The target is a DUF924 domain-containing protein from Hyphomicrobiales.

Target sequence: MNTDKQADAILIFWKSAGGEKWFSKDDAFDAAIADNFGDLLQQAIHGELDRWSNKPDSCLALIIMLDQFSRNLYRNSAKAFAQDAKALDFAKFGVKNDYLGQIDAELKSFMIMPYMHSEDLQDQEDCLALMSEQGLEGNISSAQQHLDIIKTFGRFPHRNYVLNREMSESEIEFLSQGGFKG

Starting minibinder: MTLEELEEKLKEQGYKLYLIPAPDDDGIEYEVVGYVILNEKGKKVLDVNSKDISEEEFNKRVEEEIKKLFGIEDVKAESLQKEKIAKALIKK

Folding the sequences together gives this model.
């Protein structure tokens, strides 16, 4: 299967799953990702698919593999986050090259999502600005929440266990209460 | 024993219980991955997490540690976790 067909298969798969699958734990969905795309994810991790960044759709598919499939396949593990920096680099490249206007509007937020997953304050501010500029009103509340977390703690406390980071008392209380709104 | 009952029993001994949900990059809480108990001075007296162990081993350690440290025997970790997650879903 050539690059364009492989990228399309990822995007069709991800789009057809919908929000229920995107934002919940589903063992069957995770298994389907592993079975259909596990080998491609390993290629992406090892840099073999970096040229996918040269077109809007394949760049988006690459980002989804690195940022999203990693989270589906490596739950409760540091590996879930191991490709975040790489995904963010591709996201920044895609934004710089005007890819956001050239990809499926229903999947557009996933090109921006690596910014939301960054523990860097500037990346969080850029995430909110991008979601606003693109009219992604359904993502603005989440973008603001992530920005506020980084402003408060300088990191995502929910990652502390898997990254072997000592939690402060304020982070423990925050996590237990479900974030800023409790 | 319910989560509220456990929290009250621990509070009577001078402790506060925190159940820690799974990584929440997208704002969704779908499982409990840690138990933390602090004393009145904010010091951790229990910190058990699920990293690199099975769900069954995680639940067993929680139940055993609570019994060992606080003398509380009617703790079913799976039930407490279901209560915690159900409360989170109601908030949404």
């Amino acid at each position: 299967m050539n690059t364009d067909k492989q990228a399309d298969a990822i995007l069709i798969f991800w789009k057809s799953a919908g929000g229920e699958k995107w934002f919940s734990k589903d063992d069957a969905f995770d298994a389907a990702i592993a079975d259909n795309f596990g080998d491609l994810l390993q290629q992406a991790i090892h840099g073999e698919l970096d040229r996918w960044s040269n077109k809007p759709d394949s760049c988006l598919a690459l980002i989804i593999m690195l940022d999203q499939f990693s989270r589906n396949l490596y739950r409760n593990s540091a590996k879930a986050f191991a490709q975040d920096a790489k995904a963010l680099d591709f996201a920044k490249f895609g934004v710089k090259n005007d890819y956001l206007g050239q990809i499926d509007a229903e999947l557009k937020s996933f090109m921006i999502m690596p910014y939301m997953h960054s523990e860097d304050l500037q990346d969080q501010e850029d995430c909110l600005a991008l979601m606003s500029e693109q009219g992604l009103e359904g993502n603005i509340s989440s973008a603001q929440q992530h920005l506020d977390i980084i402003k408060t703690f300088g990191r995502f406390p929910h990652r502390n266990y898997v990254l072997n980071r000592e939690m402060s008392e304020s982070e423990i209380e925050f996590l237990s209460q479900g974030g800023f709104k409790g | 024993m319910t989560l509220e009952e456990l929290e009250e029993k621990l509070k009577e001994q001078g402790y506060k219980l925190y159940l820690i949900p799974a990584p929440d990059d997208d704002g969704i809480e779908y499982e409990v991955v840690g138990y933390v108990i602090l004393n009145e001075k904010g010091k951790k007296v229990l910190d058990v997490n699920s990293k690199d162990i099975s769900e069954e081993e995680f639940n067993k350690r929680v139940e055993e540690e609570i019994k060992k440290l606080f003398g509380i025997e009617d703790v079913k970790a799976e039930s407490l976790q279901k209560e915690k997650i159900a409360k989170a879903l109601i908030k949404k």

None of these binders has been made or tested, so every structure and every effect on binding is a prediction.

## Round 1: position 44

Q: What happens if we mutate K to E at position 44, in a loop of the binder?

A: The modelled interaction gets weaker. K44 forms a salt bridge with the target's E166 and rests against its I172, whereas E44 only grazes M167 and I172. Hydrogen bonds from the binder's S50 and K51 to the target's N76 and N164 also disappear. A negative charge is probably unwelcome so near E166.

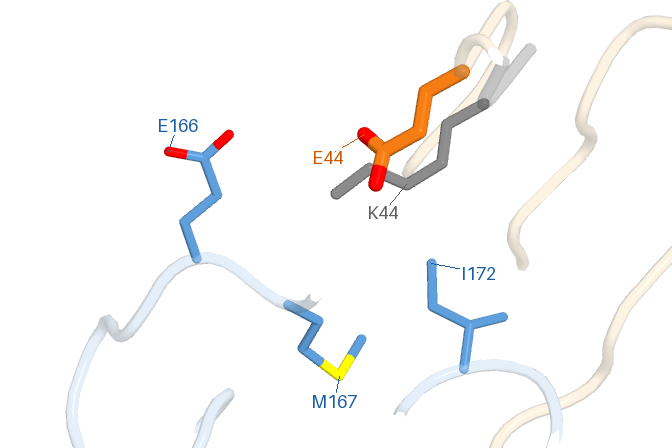
K to E at position 44 beside E166, M167 and I172, with the old side chain gray, the new one orange and the target's residues blue. Throughout, dashed lines are the polar contacts of just the one model drawn; the text counts only contacts that most of the models share.

## Round 2: position 49

Q: What does N to D at position 49, on the binder's third strand, do?

A: It leaves the modelled interaction about the same. D49 lies against the target's Y161 just as N49 does, plausibly because the two are so alike in shape. Elsewhere, the binder's Y18 gains a hydrogen bond to E173, while its S50 loses the one to N76. We keep N49.

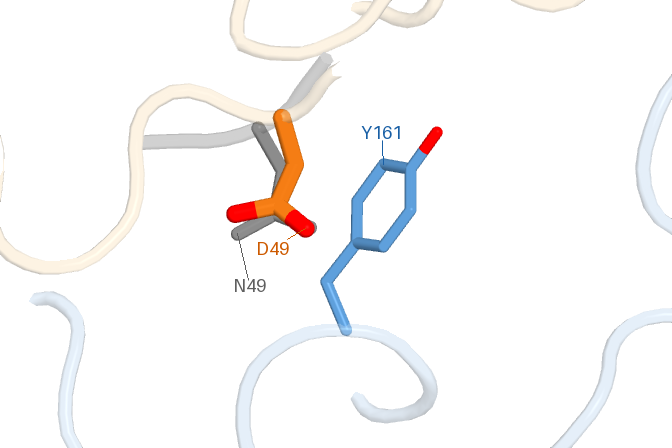
N to D at position 49, with the target's Y161.

## Round 3: position 20

Q: How does the binder fare with I to Y at position 20, on its first strand?

A: Its modelled interaction weakens. I20 sits against the target's Y161, L175 and S176; Y20 trades S176 for M167. Farther away, the binder's S50 lets go of N76, and its K51 of V162. The rigid ring may fit this largely hydrophobic patch poorly and shift the binder. I20 stays for now.

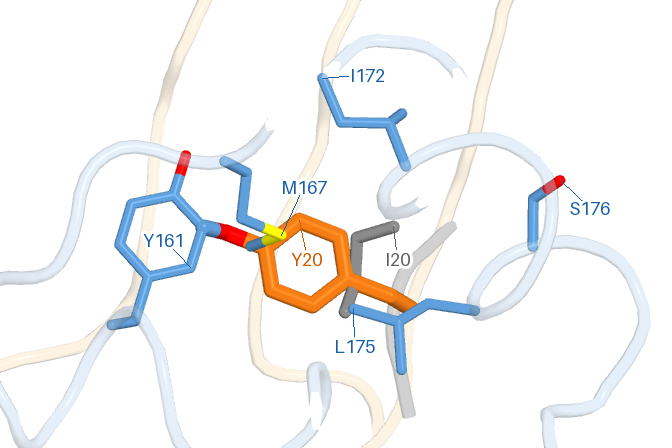
I to Y at position 20, with the target's Y161, M167, I172, L175 and S176.

## Round 4: position 34

Q: And G to A at position 34, on the binder's second strand?

A: The result is a weaker modelled interaction. G34 hardly reaches the target's Y161, while the methyl group of A34 presses against it. The contacts alone don't explain the loss, but glycine may leave room that the tyrosine ring needs.

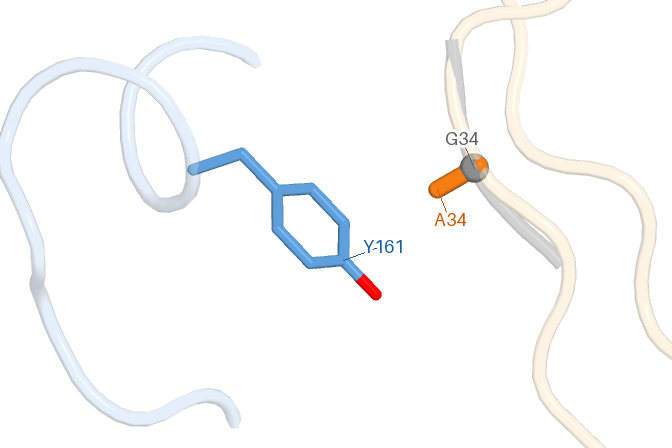
G to A at position 34, with the target's Y161.

## Round 5: position 49

Q: Back on the third strand, what comes of N to H at position 49?

A: The strength of the modelled interaction hardly moves. H49 takes over the contact with the target's Y161, although the backbone hydrogen bond from the binder's L19 to S176 is lost. The position seems to tolerate a larger polar side chain, but with no gain we retain N49.

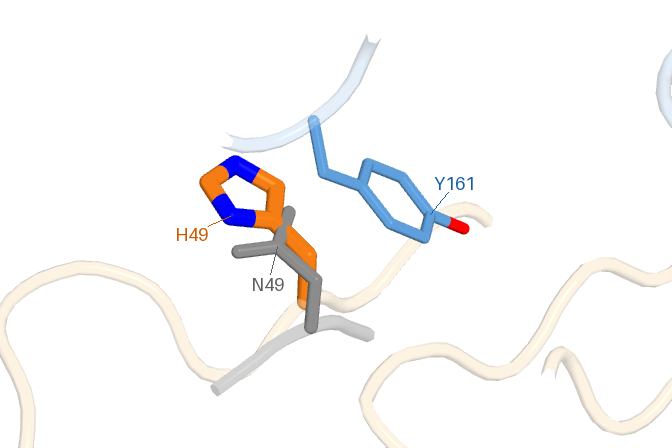
N to H at position 49, with the target's Y161.

## Round 6: position 44

Q: Suppose we try K to M at position 44?

A: The modelled interaction holds roughly steady. M44 cannot form the salt bridge with the target's E166 and only brushes M167 and I172; the binder's I28 also leaves F23. So the salt bridge appears dispensable, which suggests that the trouble in round 1 comes from adding a negative charge. K44 remains.

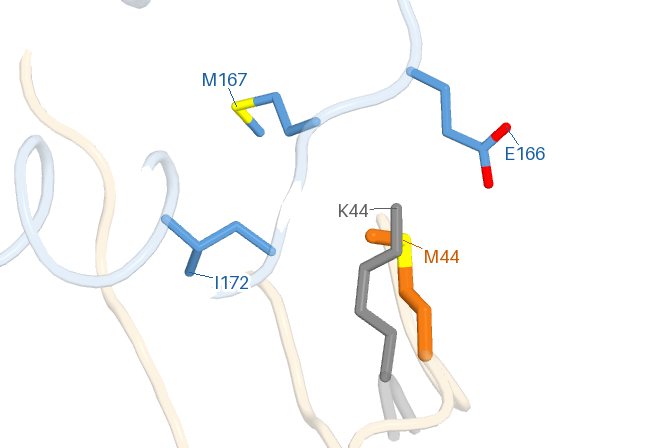
K to M at position 44, with the target's E166, M167 and I172.

## Round 7: position 19

Q: What is the effect of L to F at position 19, on the first strand?

A: There is little change in the modelled interaction. Both residues hydrogen-bond to the target's S176 through the backbone, which may be why the side chain matters little. New contacts from the binder's I20 to M167 and its P23 to N76 bring no clear benefit, and L19 stays.

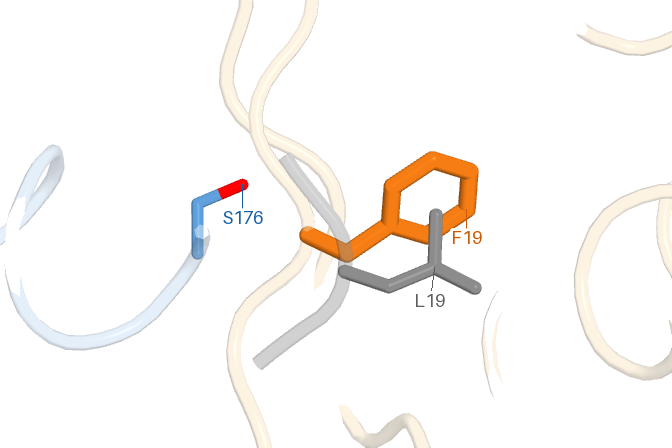
L to F at position 19, with the target's S176.

## Round 8: position 49

Q: Where does N to L at position 49 take us?

A: To a weaker modelled interaction. L49 still touches the target's Y161, but the binder's D47 loses its hydrogen bond to that residue. The bonds from the binder's L19 to S176 and S50 to N76 go too, although its E31 gains one to N76. Since N, D and H all serve here, a polar residue may help support the neighboring D47.

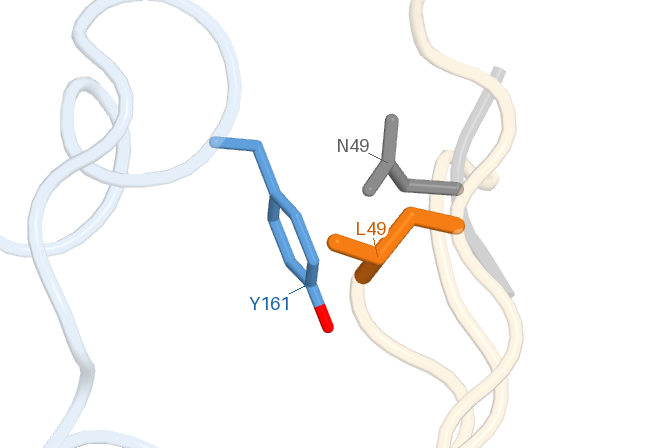
N to L at position 49, with the target's Y161.

## Round 9: position 34

Q: What follows from G to K at position 34?

A: The modelled interaction becomes much weaker. G34 lies just at the edge of the target's Y161, but with K34 the binder cannot be placed reliably, so there are no new contacts to read. Given that even alanine costs something, lack of space is the likely cause. We keep the glycine.

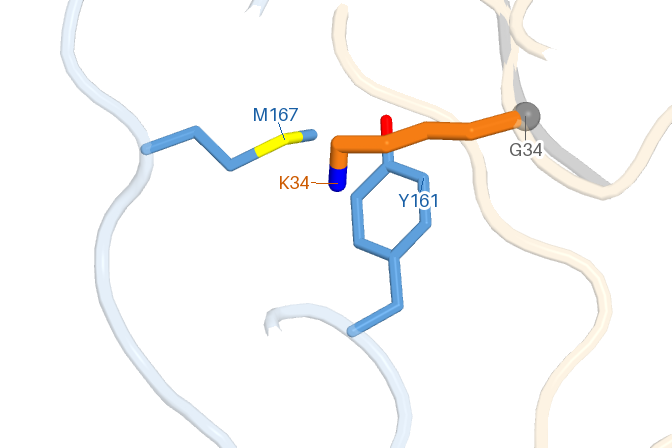
G to K at position 34, laid onto the earlier design's pose, with the target's Y161 and M167.

## Round 10: position 44

Q: How about K to R at position 44?

A: The modelled interaction is essentially unchanged. R44 preserves the salt bridge with the target's E166 and leans on that residue in place of I172. Positive and neutral side chains both seem acceptable here. The best design so far is still the starting one.

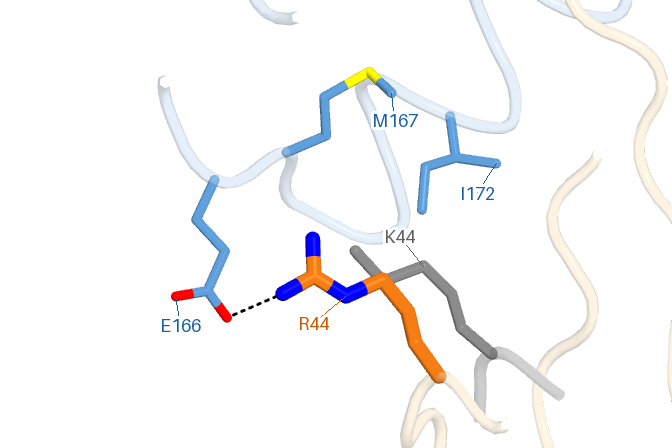
K to R at position 44, with the target's E166, M167 and I172.

## Round 11: position 20

Q: What do we get from I to L at position 20?

A: A stronger modelled interaction. L20 keeps the contacts with the target's Y161, L175 and S176 and adds M167 and I172. Leucine branches farther from the backbone than isoleucine, which may let it fill this patch without the bulk of tyrosine.

Elsewhere, the binder's Y18 hydrogen-bonds to E173 and its Y30 to the backbone of G178, while the bonds from L19 to S176 and S50 to N76 are lost. This becomes the best design so far, and we carry L20 forward.

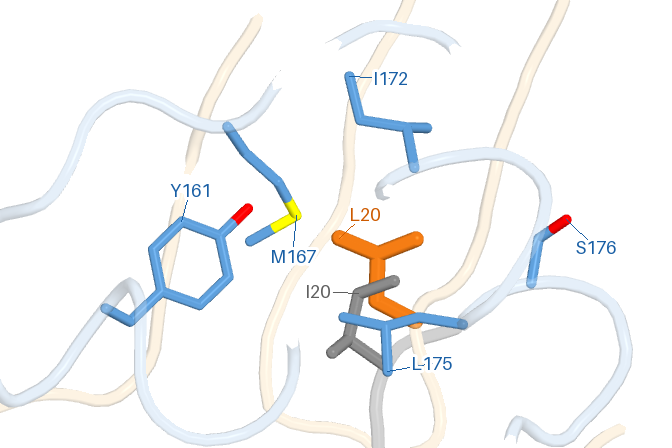
I to L at position 20, with the target's Y161, M167, I172, L175 and S176.

## Round 12: position 18

Q: With L20 in place, what does Y to L at position 18, on the same strand, do?

A: It weakens the modelled interaction. Y18 spreads across the target's I172, E173 and S176 and hydrogen-bonds to E173; L18 reaches only S176. The binder also loses the L38 contact with E169, the K44 salt bridge with E166 and the K51 bond to V162. This spot on the target's helix seems to need tyrosine's broad ring, its hydroxyl or both, so Y18 stays.

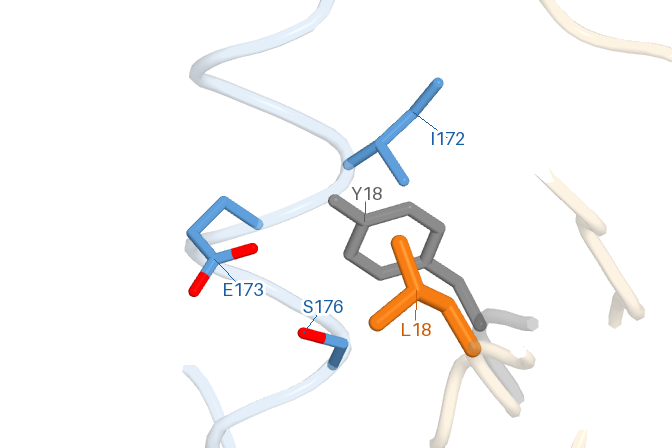
Y to L at position 18, with the target's I172, E173 and S176.

## Round 13: position 47

Q: What happens with D to S at position 47, on the third strand?

A: Here the modelled interaction gets far weaker. D47 hydrogen-bonds to the target's Y161, which the shorter S47 scarcely reaches. The binder's P21, E29 and Y30 also lose links to S176, S24 and G178, respectively. A carboxylate is a good acceptor for a tyrosine hydroxyl, and this one probably helps anchor the pose. We keep D47.

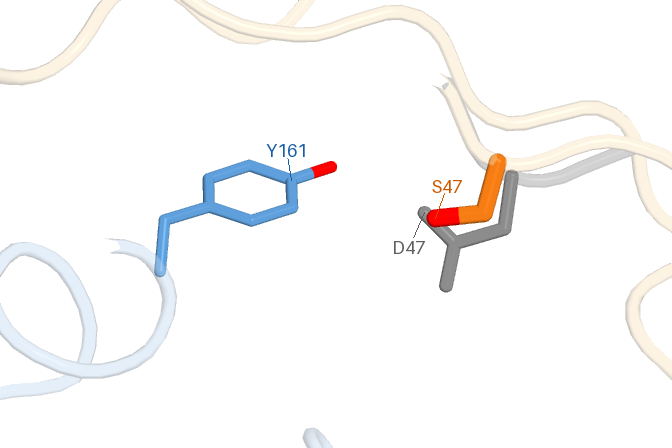
D to S at position 47, with the target's Y161.

## Round 14: position 50

Q: What about S to E at position 50, in the loop after that strand?

A: The modelled interaction comes out weaker. In the best design so far, S50 only skims the target's N76. E50 settles against it, while the binder's Y30 stops packing against G178. These changes offer no clear explanation, and S50 is retained.

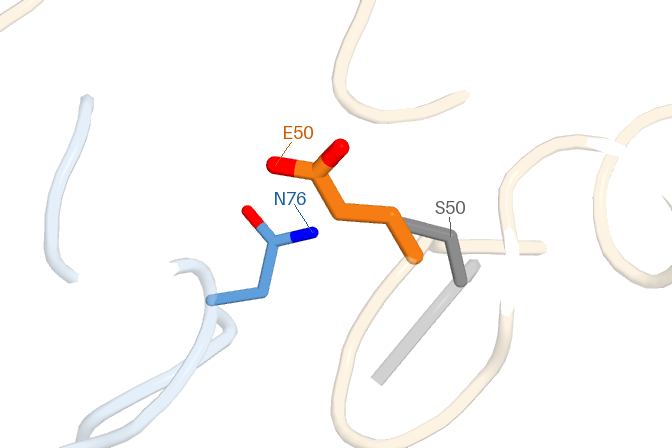
S to E at position 50, with the target's N76.

## Round 15: position 23

Q: How does P to I at position 23, in the loop after the first strand, turn out?

A: The modelled interaction strengthens. P23 touches the target's H158 and F180, and I23 extends that contact to L175 and G178. A branched hydrophobic side chain probably covers this surface better than proline's compact ring.

The loop rearranges as well: the binder's E29 moves from S24 to G178, its Y30 gives up the bond to G178 and meets K25, and its P21 leaves S176. I23 joins L20 in the best design so far.

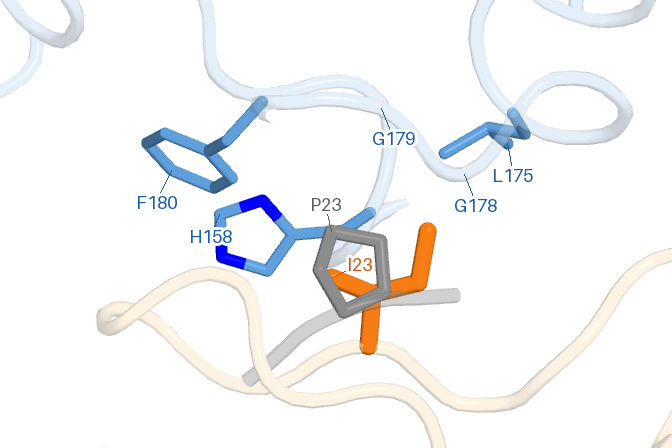
P to I at position 23, with the target's H158, L175, G178, G179 and F180.

## Round 16: position 29

Q: In the same loop, what does E to W at position 29 bring?

A: It makes the modelled interaction weaker. E29 rests on the target's G178 and forms a salt bridge with K181; W29 keeps only the G178 contact. The binder's I23 loses L175, and its D25 comes close to the like charge of the target's D84. New contacts from the binder's P21 to L175 and I28 to F23 apparently cannot compensate. An acid seems the better match beside K181, so E29 stays.

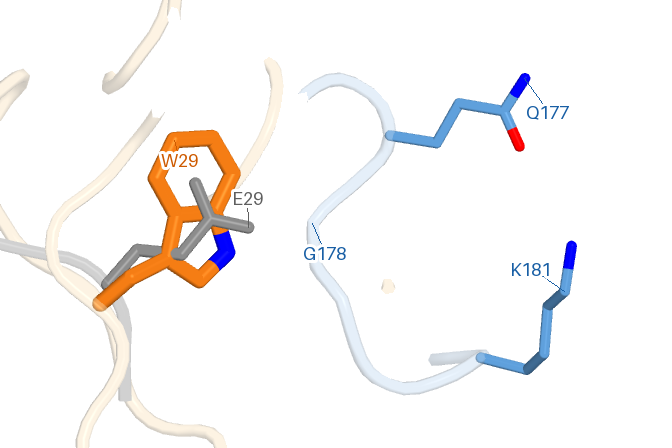
E to W at position 29, with the target's Q177, G178 and K181.

## What the target wants

The best design overall combines I to L at position 20 with P to I at position 23. Its modelled interaction is much stronger than that of the starting binder, and its interface is predicted with confidence.

Final sequence: MTLEELEEKLKEQGYKLYLLPAIDDDGIEYEVVGYVILNEKGKKVLDVNSKDISEEEFNKRVEEEIKKLFGIEDVKAESLQKEKIAKALIKK

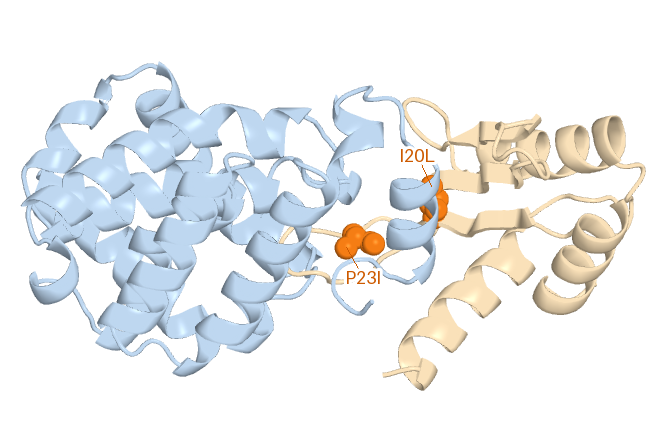
The final complex, with the target pale blue, the binder pale orange and the side chains that differ from the start as orange spheres.

The predictions favor branched hydrophobic side chains around the target's L175: leucine at binder position 20, which also reaches Y161, M167 and I172, and isoleucine at 23, against H158 and F180. They favor tyrosine at 18, across I172 and E173, and an acid at 29, facing K181. Around the target's Y161, they favor aspartate at 47 for its hydrogen bond, glycine at 34 and a polar residue at 49. The binder's D25 forms salt bridges with R71 and R159 and looks important, though no round mutates it.

Binder positions 19 and 44 appear more forgiving. The predictions argue against an acid at 44 or 50, a bulky ring at 20 or 29, leucine at 18 or 49 and, most strongly, a long side chain at 34 or the loss of the aspartate at 47.